An antibody Fv against Pseudomonas TerB

A tyrosine on a helix of TerB, a tellurium resistance protein from Pseudomonas, was the landmark of the site approached by this antibody Fv. All structures and binding outcomes described here were computed predictions, not measurements.

Target sequence: MVSETSELLVTLDKLILSLKCTGKTGPAEFFAKKSIELQAGGTADAALQGLSTCIAIAQYGDFTFSEERLLEAVVEAAIRGRN

Starting design: VH: QVQLVQSGAEVKKPGSSVKVSCKASGGSFRNHAYSWVRQAPGQGLEWMGGIFPLFGTANYAQKFQGRVTITADESTSTAYMELSSLRSEDTAVYYCARNNLALNALDFWGQGTLVTVSS VL: DIVMTQSPDSLAVSLGERATINCKSSQSFLLGIRPDRRLAWYQQKPGQPPKLLIYWTSTRASGVPDRFSGSGSGTDFTLTISSLQAEDVAVYYCQQPLGSTATFGQGTKVEIK

The predicted pose of the binder on its target:
């Protein structure tokens, strides 16, 4: 079974790829940094917290509909991962 | 203590531009968005747009698209709003406010900047 | 575009009595995590900038007295002042900062009767 963290990282990678492909460099860098931090022992909890509360950033990212769905999935997985 | 301090009042002629500054202190600048809200005399609040410095991108209300430019300078922790092609109906108090994106709410407000547009 | 409509436009209430302000959105916030929890309320006293009272529909901001409460879901939201005090004389605004737009209601002026 895929763990909560593995599901989060897979979904996050899908979001990052789409943001890069649609030319959204700032957002792509933000989520790429979170992906790295999730995989590091000293920063994972802070990255989970940041991802669990970031839903409003969509209004500044010019996200496509599919990117908004991926962001929602990332946030939901991050919330579950904190519990 | 989070504090937003805006530039002083301005008197402008129709057709000109105004640029208002908003200096943030007491918190992380790049981790919050900064919104601009105006209030004409005796009128309600009108959201103009905002910027998220971490993304380097701004979002604008449709009414102001094409006339407003919102920017941020991380080195000085300052947001800016520039409104062009000024008209008398642009006479208003212009507020900056911090959008706490975790709350999705404007949790701290600047003191306001009166911009008067008169011939 | 989402339109936020407040009612009433003006409200006169005796000291110690309940004041109720309604806010209705033209569309439901159906997408996103907890879309019904995105409404905010602001208080603006004469000559002052607005101040955040309530976020996420019902959560009081820091330092806001217990007499202020928010409720609602879907398109219908309410701000209640359970026992009006003299310092509560202000204009109150609801806001829905959803998606790529943010709008305020037109405001409700609360006065002492």
């Amino acid at each position: 079974m895929v763990s909560e963290t593995s599901e989060l990282l897979v979904t996050l990678d899908k979001l990052i790829l789409s943001l890069k492909c649609t030319g959204k460099t700032g957002p792509a860098e933000f989520f790429a940094k979170k992906s790295i931090e999730l995989q590091a022992g000293g920063t994972a909890d802070a990255a989970l917290q940041g991802l669990s509360t970031c839903i409003a950033i969509a209004q500044y990212g010019d996200f496509t509909f599919s990117e908004e769905r991926l962001l929602e999935a990332v946030v939901e997985a991050a919330i579950r991962g904190r519990n | 203590q989070v504090q937003l301090v805006q530039s002083g009042a301005e008197v402008k002629k129709p057709g000109s531009s105004v640029k208002v500054s908003c200096k943030a202190s007491g918190g992380s600048f790049r981790n919050h968005a900064y919104s601009w809200v105006r209030q004409a005399p005796g009128q309600g609040l009108e959201w103009m747009g905002g910027i998220f410095p971490l993304f380097g991108t701004a979002n604008y209300a449709q009414k102001f698209q094409g006339r407003v430019t919102i920017t941020a300078d991380e080195s000085t922790s300052t947001a800016y709003m520039e409104l062009s092609s000024l008209r008398s109906e642009d006479t208003a108090v212009y507020y900056c406010a911090r959008n706490n994106l975790a709350l999705n709410a404007l949790d701290f407000w600047g003191q306001g900047t009166l911009v008067t547009v008169s011939s | 575009d989402i339109v936020m409509t407040q009612s009433p436009d003006s409200l006169a209430v005796s000291l110690g009595e309940r004041a109720t302000i309604n806010c209705k959105s033209s569309q439901s916030f159906l997408l996103g995590i907890r879309p019904d929890r995105r409404l905010a309320w602001y208080q603006q006293k004469p000559g002052q900038p607005p101040k955040l009272l309530i976020y996420w529909t019902s959560t009081r901001a820091s330092g806001v007295p217990d007499r202020f409460s928010g409720s609602g879901s879907g398109t219908d939201f309410t701000l209640t002042i359970s026992s009006l005090q003299a310092e509560d004389v202000a204009v109150y605004y609801c806001q829905q900062p959803l998606g790529s737009t943010a709008t305020f209601g037109q405001g409700t002026k609360v006065e002492i009767k």

Binder residues are marked HC (heavy chain) or LC (light chain) and numbered sequentially along each chain; unmarked residues belong to the target. Initially the tyrosine, Tyr60, lay against HC Ala33, HC Phe52, HC Phe55 and HC Asn59, while LC Ile33 rested on Glu72, Val75 and Glu76. A script chose the swaps, applying each set to the current lead, the best design so far.

Trial 1. The swaps were HC His32 to Asn, LC Leu31 to Asp and LC Ala102 to Ser. Only the leucine, in CDR-L1, had reached the target, grazing Glu72. With these adopted, the target was predicted to be held more tightly, and the variant became the current lead. None of the new residues made a steady contact, so the contacts left the gain unexplained.

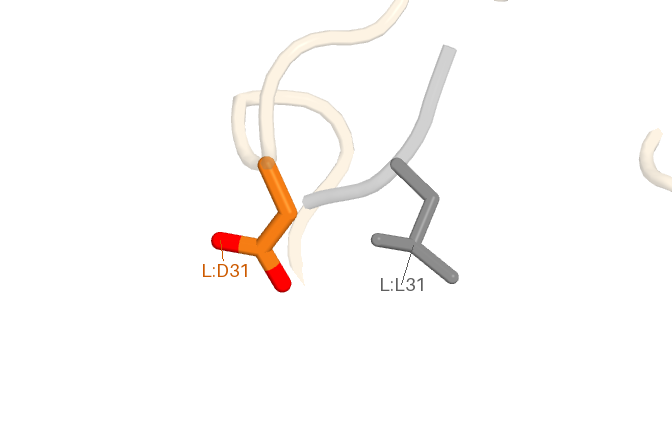
LC Leu31 to Asp, with the old side chain in gray overlaid on the new in orange; target residues, blue elsewhere, are too distant to appear. Throughout, dashed lines are the polar contacts of just the one model drawn; a bond that most other predictions lack is treated as absent in the text.

Trial 2. HC Phe52 to Asn replaced a CDR-H2 ring lying against Ile57 and Tyr60, and HC Leu101 to Val shortened a CDR-H3 side chain touching Ala56 and Ile57. The predicted outcome for engagement was a large loss. The variant could not be placed reliably on the target. Both swaps probably removed nonpolar cover from Ile57.

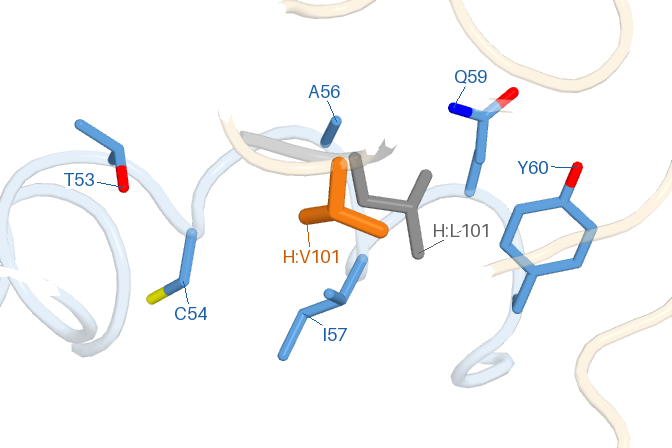
HC Leu101 to Val, overlaid on the earlier pose beside Ala56, Ile57 and Tyr60.

Trial 3. HC Ile51 to Val, HC Phe55 to Leu and LC Asp36 to Glu came together. The isoleucine had brushed Tyr60, the aspartate had met Ile55, and the CDR-H2 phenylalanine had spanned Gly26, Pro27, Phe30, Ile57, Tyr60 and Gly61. The variant was expected to be far less able to bind. No dependable pose emerged; losing the broad ring was one plausible cause.

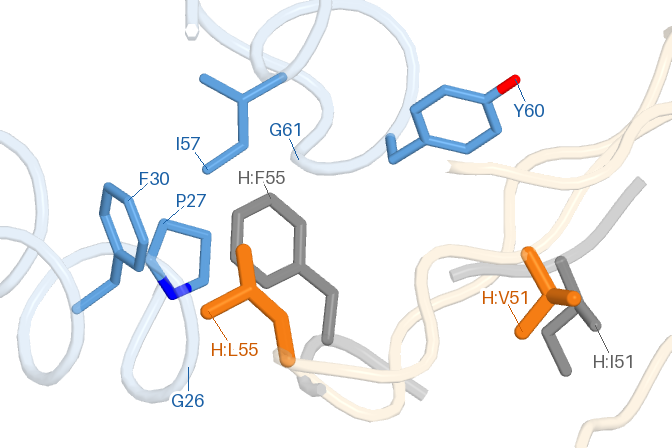
HC Phe55 to Leu and HC Ile51 to Val, with Pro27, Phe30, Ile57 and Tyr60.

Trial 4. HC Phe52 to Arg changed the ring on Ile57 and Tyr60, and LC Pro97 to Ala changed a CDR-L3 residue skimming Gln59. Computed against the current lead, the result was strongly negative for binding. The complex had no reliable arrangement. Arginine, like asparagine earlier, may have been too polar for this patch.

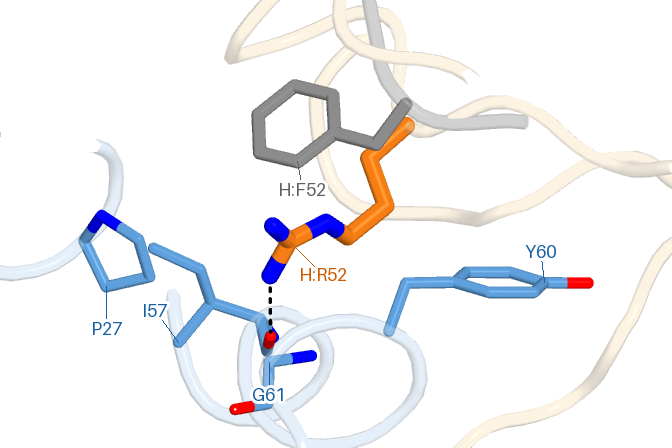
HC Phe52 to Arg near Pro27, Ile57, Tyr60 and Gly61.

Trial 5. HC Leu54 to Pro altered a CDR-H2 contact with Phe30, and LC Gly32 to Ser altered a CDR-L1 position with no steady partner. The pair was a predicted winner by a wide margin and was carried forward. Proline stayed on Phe30, and serine just reached Glu72. HC Ser35 gained a hydrogen bond to Tyr60, HC Phe52 met Phe30 and HC Phe55 met Phe63, although HC Thr57 lost its bond to the Tyr60 backbone. Both swaps restricted backbone freedom, which may have settled the loops into a better fit.

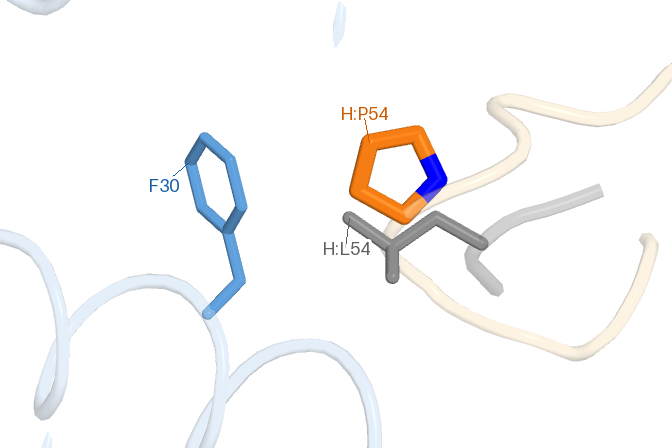
HC Leu54 to Pro beside Phe30.

Trial 6. CDR-H2 received HC Ile51 to Glu, HC Phe55 to Leu and HC Thr57 to Ser. The isoleucine and threonine had grazed Tyr60, while the ring had covered Pro27, Phe30, Ile57, Tyr60, Gly61 and Phe63. The effect was to lower modelled affinity. Glutamate still brushed Tyr60, serine lost contact, and leucine missed Gly61 and Phe63. The reduced coverage perhaps outweighed new contacts from HC Trp47 and HC Asn99 to Gln59.

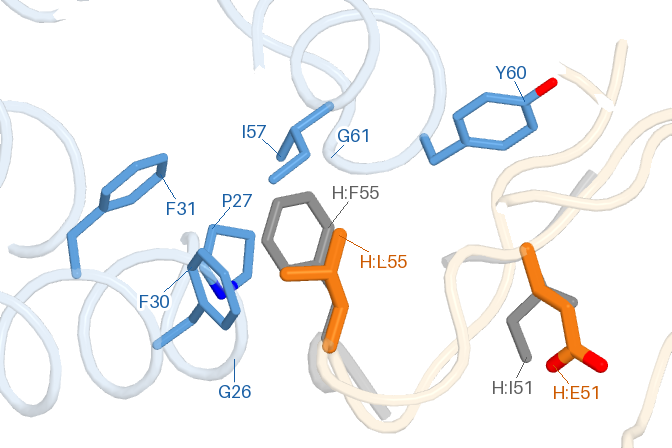
HC Phe55 to Leu and HC Ile51 to Glu, with Pro27, Phe30, Tyr60 and Gly61.

Trial 7. In CDR-H3, HC Ala102 to Lys accompanied HC Asp107 to Glu. The alanine had touched Thr53 and shared a backbone hydrogen bond with it; the aspartate had no steady contact. With these swaps, the target was predicted to be held much more tightly, and both entered the current lead. Lysine kept alanine's contacts and glutamate made none. The only addition brought LC Arg38 near the like-charged Arg69, which did not explain the gain.

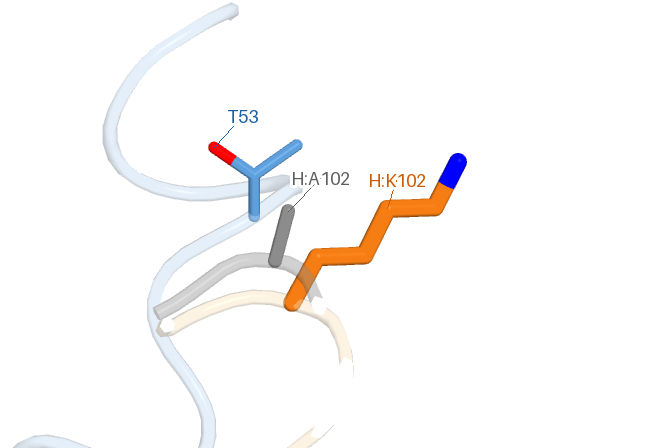
HC Ala102 to Lys beside Thr53.

Trial 8. HC Phe55 to Tyr added a hydroxyl to the ring amid Phe30, Ile57 and Phe63, and HC Asn99 to Asp charged a CDR-H3 residue hydrogen-bonded to Tyr60. The computed outcome for engagement was a loss. Aspartate kept its Tyr60 contacts, while tyrosine reached Gly26 and bonded to the Ile57 backbone but left Phe63. HC Lys102 lost its bond to Thr53, suggesting that accommodating the more polar groups carried costs elsewhere.

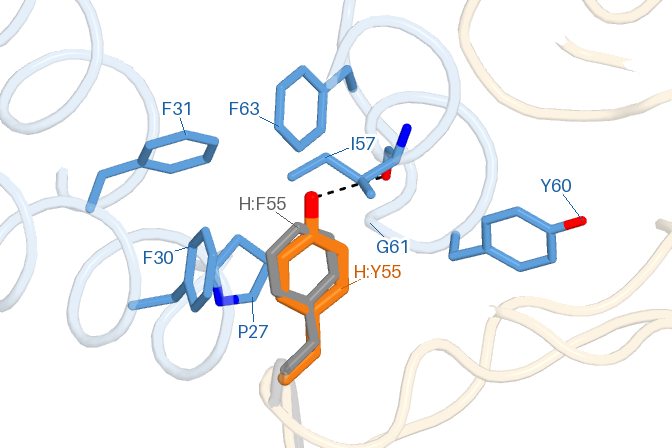
HC Phe55 to Tyr among Pro27, Phe30, Ile57, Tyr60 and Phe63.

Trial 9. HC Phe55 to Trp enlarged the same ring, and LC Phe29 to Glu replaced a CDR-L1 residue grazing Phe65 and Arg69. The variant was expected to be much less able to bind. Tryptophan retained every contact and added Gly26, whereas glutamate had no steady partner. These small differences hardly explained the drop; extra bulk or a disturbed CDR-L1 might have contributed.

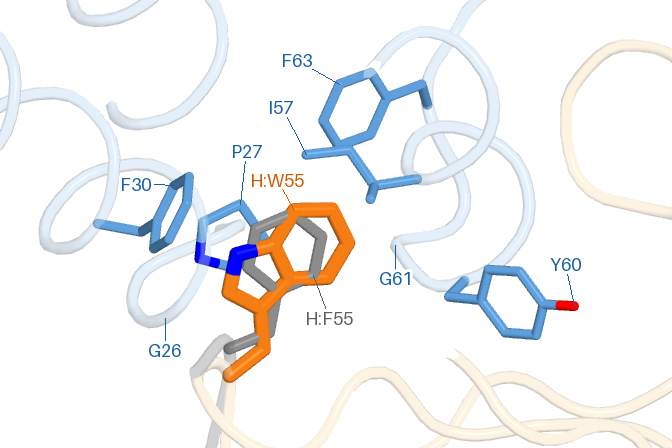
HC Phe55 to Trp among Gly26, Phe30, Ile57, Tyr60 and Phe63.

Trial 10. LC Phe29 to Leu was paired with LC Arg38 to Lys, also in CDR-L1. The ring had skimmed Phe65 and Arg69, and the arginine had formed salt bridges with Glu68 and Glu72. Computed against the current lead, the result was negative for binding. Neither replacement held a contact, the pose shifted, and HC Ser35 lost its bond to Tyr60. Positive charge alone seemed insufficient without arginine's reach and forked tip.

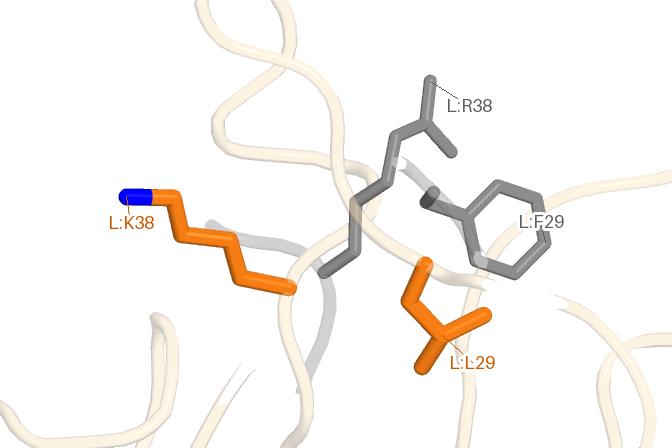
LC Arg38 to Lys and LC Phe29 to Leu, with the old binder overlaid on the new pose.

Trial 11. HC Gly50 to Arg put a long side chain where CDR-H2 had brushed Tyr60, and LC Arg38 to Pro replaced the partner of Glu68 and Glu72. The pair was a predicted loser by a wide margin. The new arginine lay against Tyr60, but proline made no steady contact, and the binder moved, breaking the hydrogen bonds from HC Ser35 and HC Asn59. Crowding and lost salt bridges were both plausible causes.

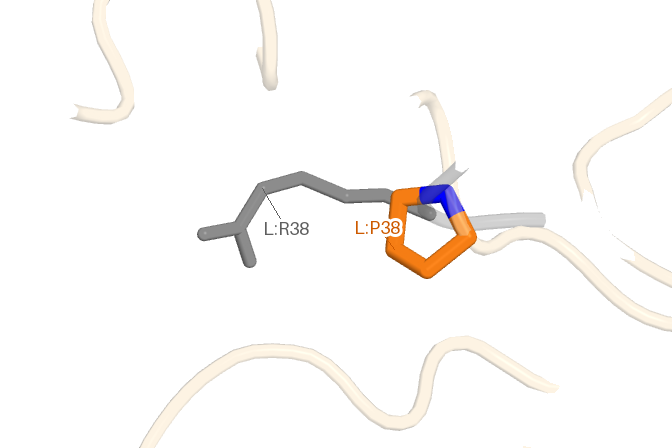
LC Arg38 to Pro, with the old binder overlaid on the new pose.

Trial 12. The swaps were HC Asn59 to Glu, HC Asn104 to Trp and LC Arg38 to His. The first residue, in CDR-H2, had bonded to the Gln59 backbone and touched Tyr60 and Asp62; the second, in CDR-H3, had met Ile55 and Ala56; the third had bridged Glu68 and Glu72. Together they sharply lowered modelled affinity. In a shifted pose, tryptophan bonded to the Thr53 backbone and covered Ala56, Ile57 and Tyr60, but glutamate kept only Tyr60 and histidine lost contact. Adding an acid near Asp62 while removing a positive charge probably suited this acidic surface poorly.

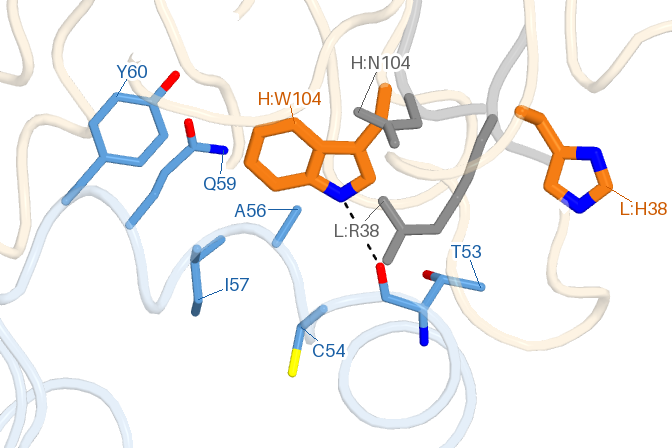
HC Asn104 to Trp and LC Arg38 to His, overlaid in the new pose with Thr53, Ala56, Ile57 and Tyr60.

Trial 13. HC Asn59 to Ser shortened the residue touching Gln59, Tyr60 and Asp62, and LC Phe29 to Leu replaced the ring near Phe65 and Arg69. Had these been adopted, the predicted hold on the target would have been far weaker. Serine kept the backbone bond but lost Asp62, leucine had no steady contact, and the pose moved. Either the shorter reach or the loss of a ring supporting CDR-L1 could have been responsible.

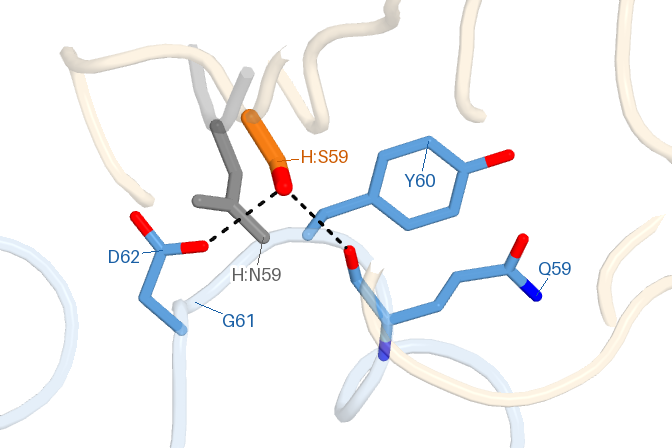
HC Asn59 to Ser beside Gln59, Tyr60, Gly61 and Asp62.

Trial 14. HC Leu101 to Tyr came with LC Pro97 to Val. The leucine had rested on Ala56 and Ile57, sharing a backbone hydrogen bond with Ala56, and the proline had grazed Gln59. The predicted outcome for engagement was a large loss. Valine still grazed Gln59, but tyrosine left Ala56 and lay on Thr53, Cys54 and Ile57. The backbone bonds to Ala56 and Thr53 disappeared, suggesting that the larger ring displaced CDR-H3.

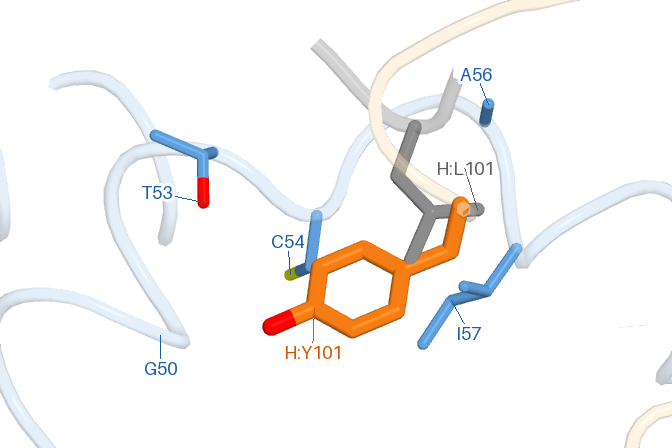
HC Leu101 to Tyr near Thr53, Cys54, Ala56 and Ile57.

Trial 15. LC Asp31 to Leu and LC Ser32 to Gly restored the starting residues. By now the aspartate had formed a salt bridge with Arg69, and the serine a hydrogen bond with Glu72. The variant was expected to be less able to bind. Leucine met Phe65 and glycine bonded to Glu72 through its backbone, while LC Arg38 lost its bridge to Glu68. Polar side chains seemed the better match for this charged helix.

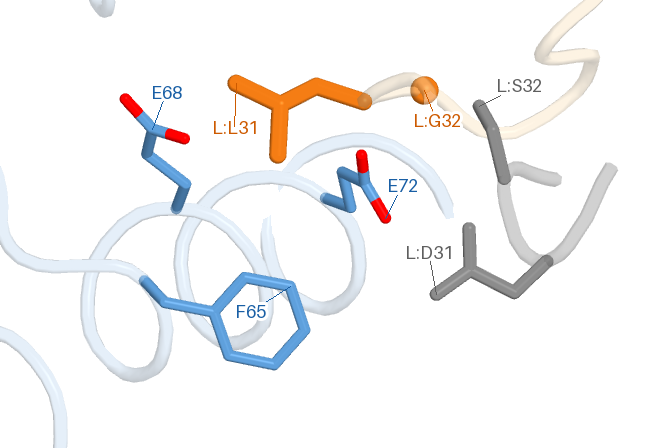
LC Asp31 to Leu and LC Ser32 to Gly, overlaid in the new pose with Phe65, Glu68 and Glu72.

Trial 16. HC Ser35 to Tyr enlarged the CDR-H1 residue bonded to Tyr60, and HC Lys102 to His changed the backbone partner of Thr53. Computed against the current lead, the result was strongly negative for binding. Tyrosine touched Tyr60 but bonded to Gln59 instead, and histidine touched Thr53 without the backbone bond. The pose shifted and LC Asp31 lost its bridge to Arg69, possibly because there was little room beside Tyr60.

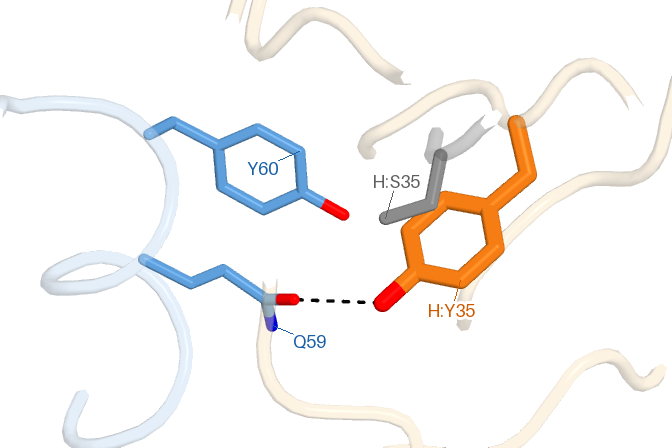
HC Ser35 to Tyr beside Gln59 and Tyr60.

Trial 17. HC Ile51 to Gln changed a residue brushing Tyr60, and LC Arg38 to Asn replaced the bridge to Glu68 and Glu72. The pair was a predicted loser for binding. Glutamine still brushed Tyr60, but asparagine made no steady contact. As the pose shifted, LC Arg34 reached Ile55 and Glu72, while HC Ser35 lost its bond to Tyr60 and HC Asn59 its packing there. As with its other replacements, losing LC Arg38 appeared to release an anchor.

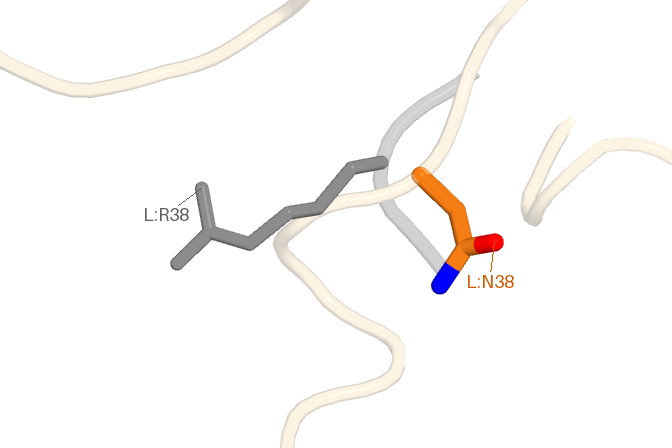
LC Arg38 to Asn, with the old binder overlaid on the new pose.

The best design came from trial 7 and was predicted to bind far better than the start, with a confidently modelled interface. It carried HC His32 to Asn, HC Leu54 to Pro, HC Ala102 to Lys, HC Asp107 to Glu, LC Leu31 to Asp, LC Gly32 to Ser and LC Ala102 to Ser.

Final design: VH: QVQLVQSGAEVKKPGSSVKVSCKASGGSFRNNAYSWVRQAPGQGLEWMGGIFPPFGTANYAQKFQGRVTITADESTSTAYMELSSLRSEDTAVYYCARNNLKLNALEFWGQGTLVTVSS VL: DIVMTQSPDSLAVSLGERATINCKSSQSFLDSIRPDRRLAWYQQKPGQPPKLLIYWTSTRASGVPDRFSGSGSGTDFTLTISSLQAEDVAVYYCQQPLGSTSTFGQGTKVEIK

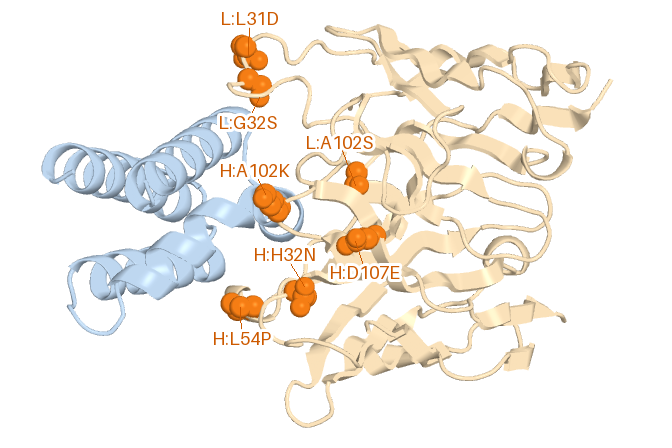
The final complex, with the target pale blue, the binder pale orange and side chains that differ from the start as orange spheres.

The predictions favored a binder that enclosed Tyr60 with both nonpolar and compact polar groups. HC Phe52, HC Pro54 and HC Phe55 covered the patch formed by Phe30, Ile57 and Tyr60. HC Ser35 and HC Asn99 hydrogen-bonded to the tyrosine, and HC Asn59 to the adjacent backbone. HC Leu101 and HC Lys102 paired their backbones with Ala56 and Thr53. On the charged helix, the preferred partners were complementary: LC Arg38 for Glu68 and Glu72, LC Asp31 for Arg69, LC Ser32 for Glu72 and LC Arg34 for Glu76.

No swap was tested alone, so each preference remained an inference. On that evidence, the predictions argued against replacing HC Phe52, HC Phe55 or LC Arg38, even with the close relatives tried, and against removing the lightly engaged LC Phe29. They also disfavored added bulk at HC Ser35, HC Gly50 or HC Leu101, and new acids around Tyr60.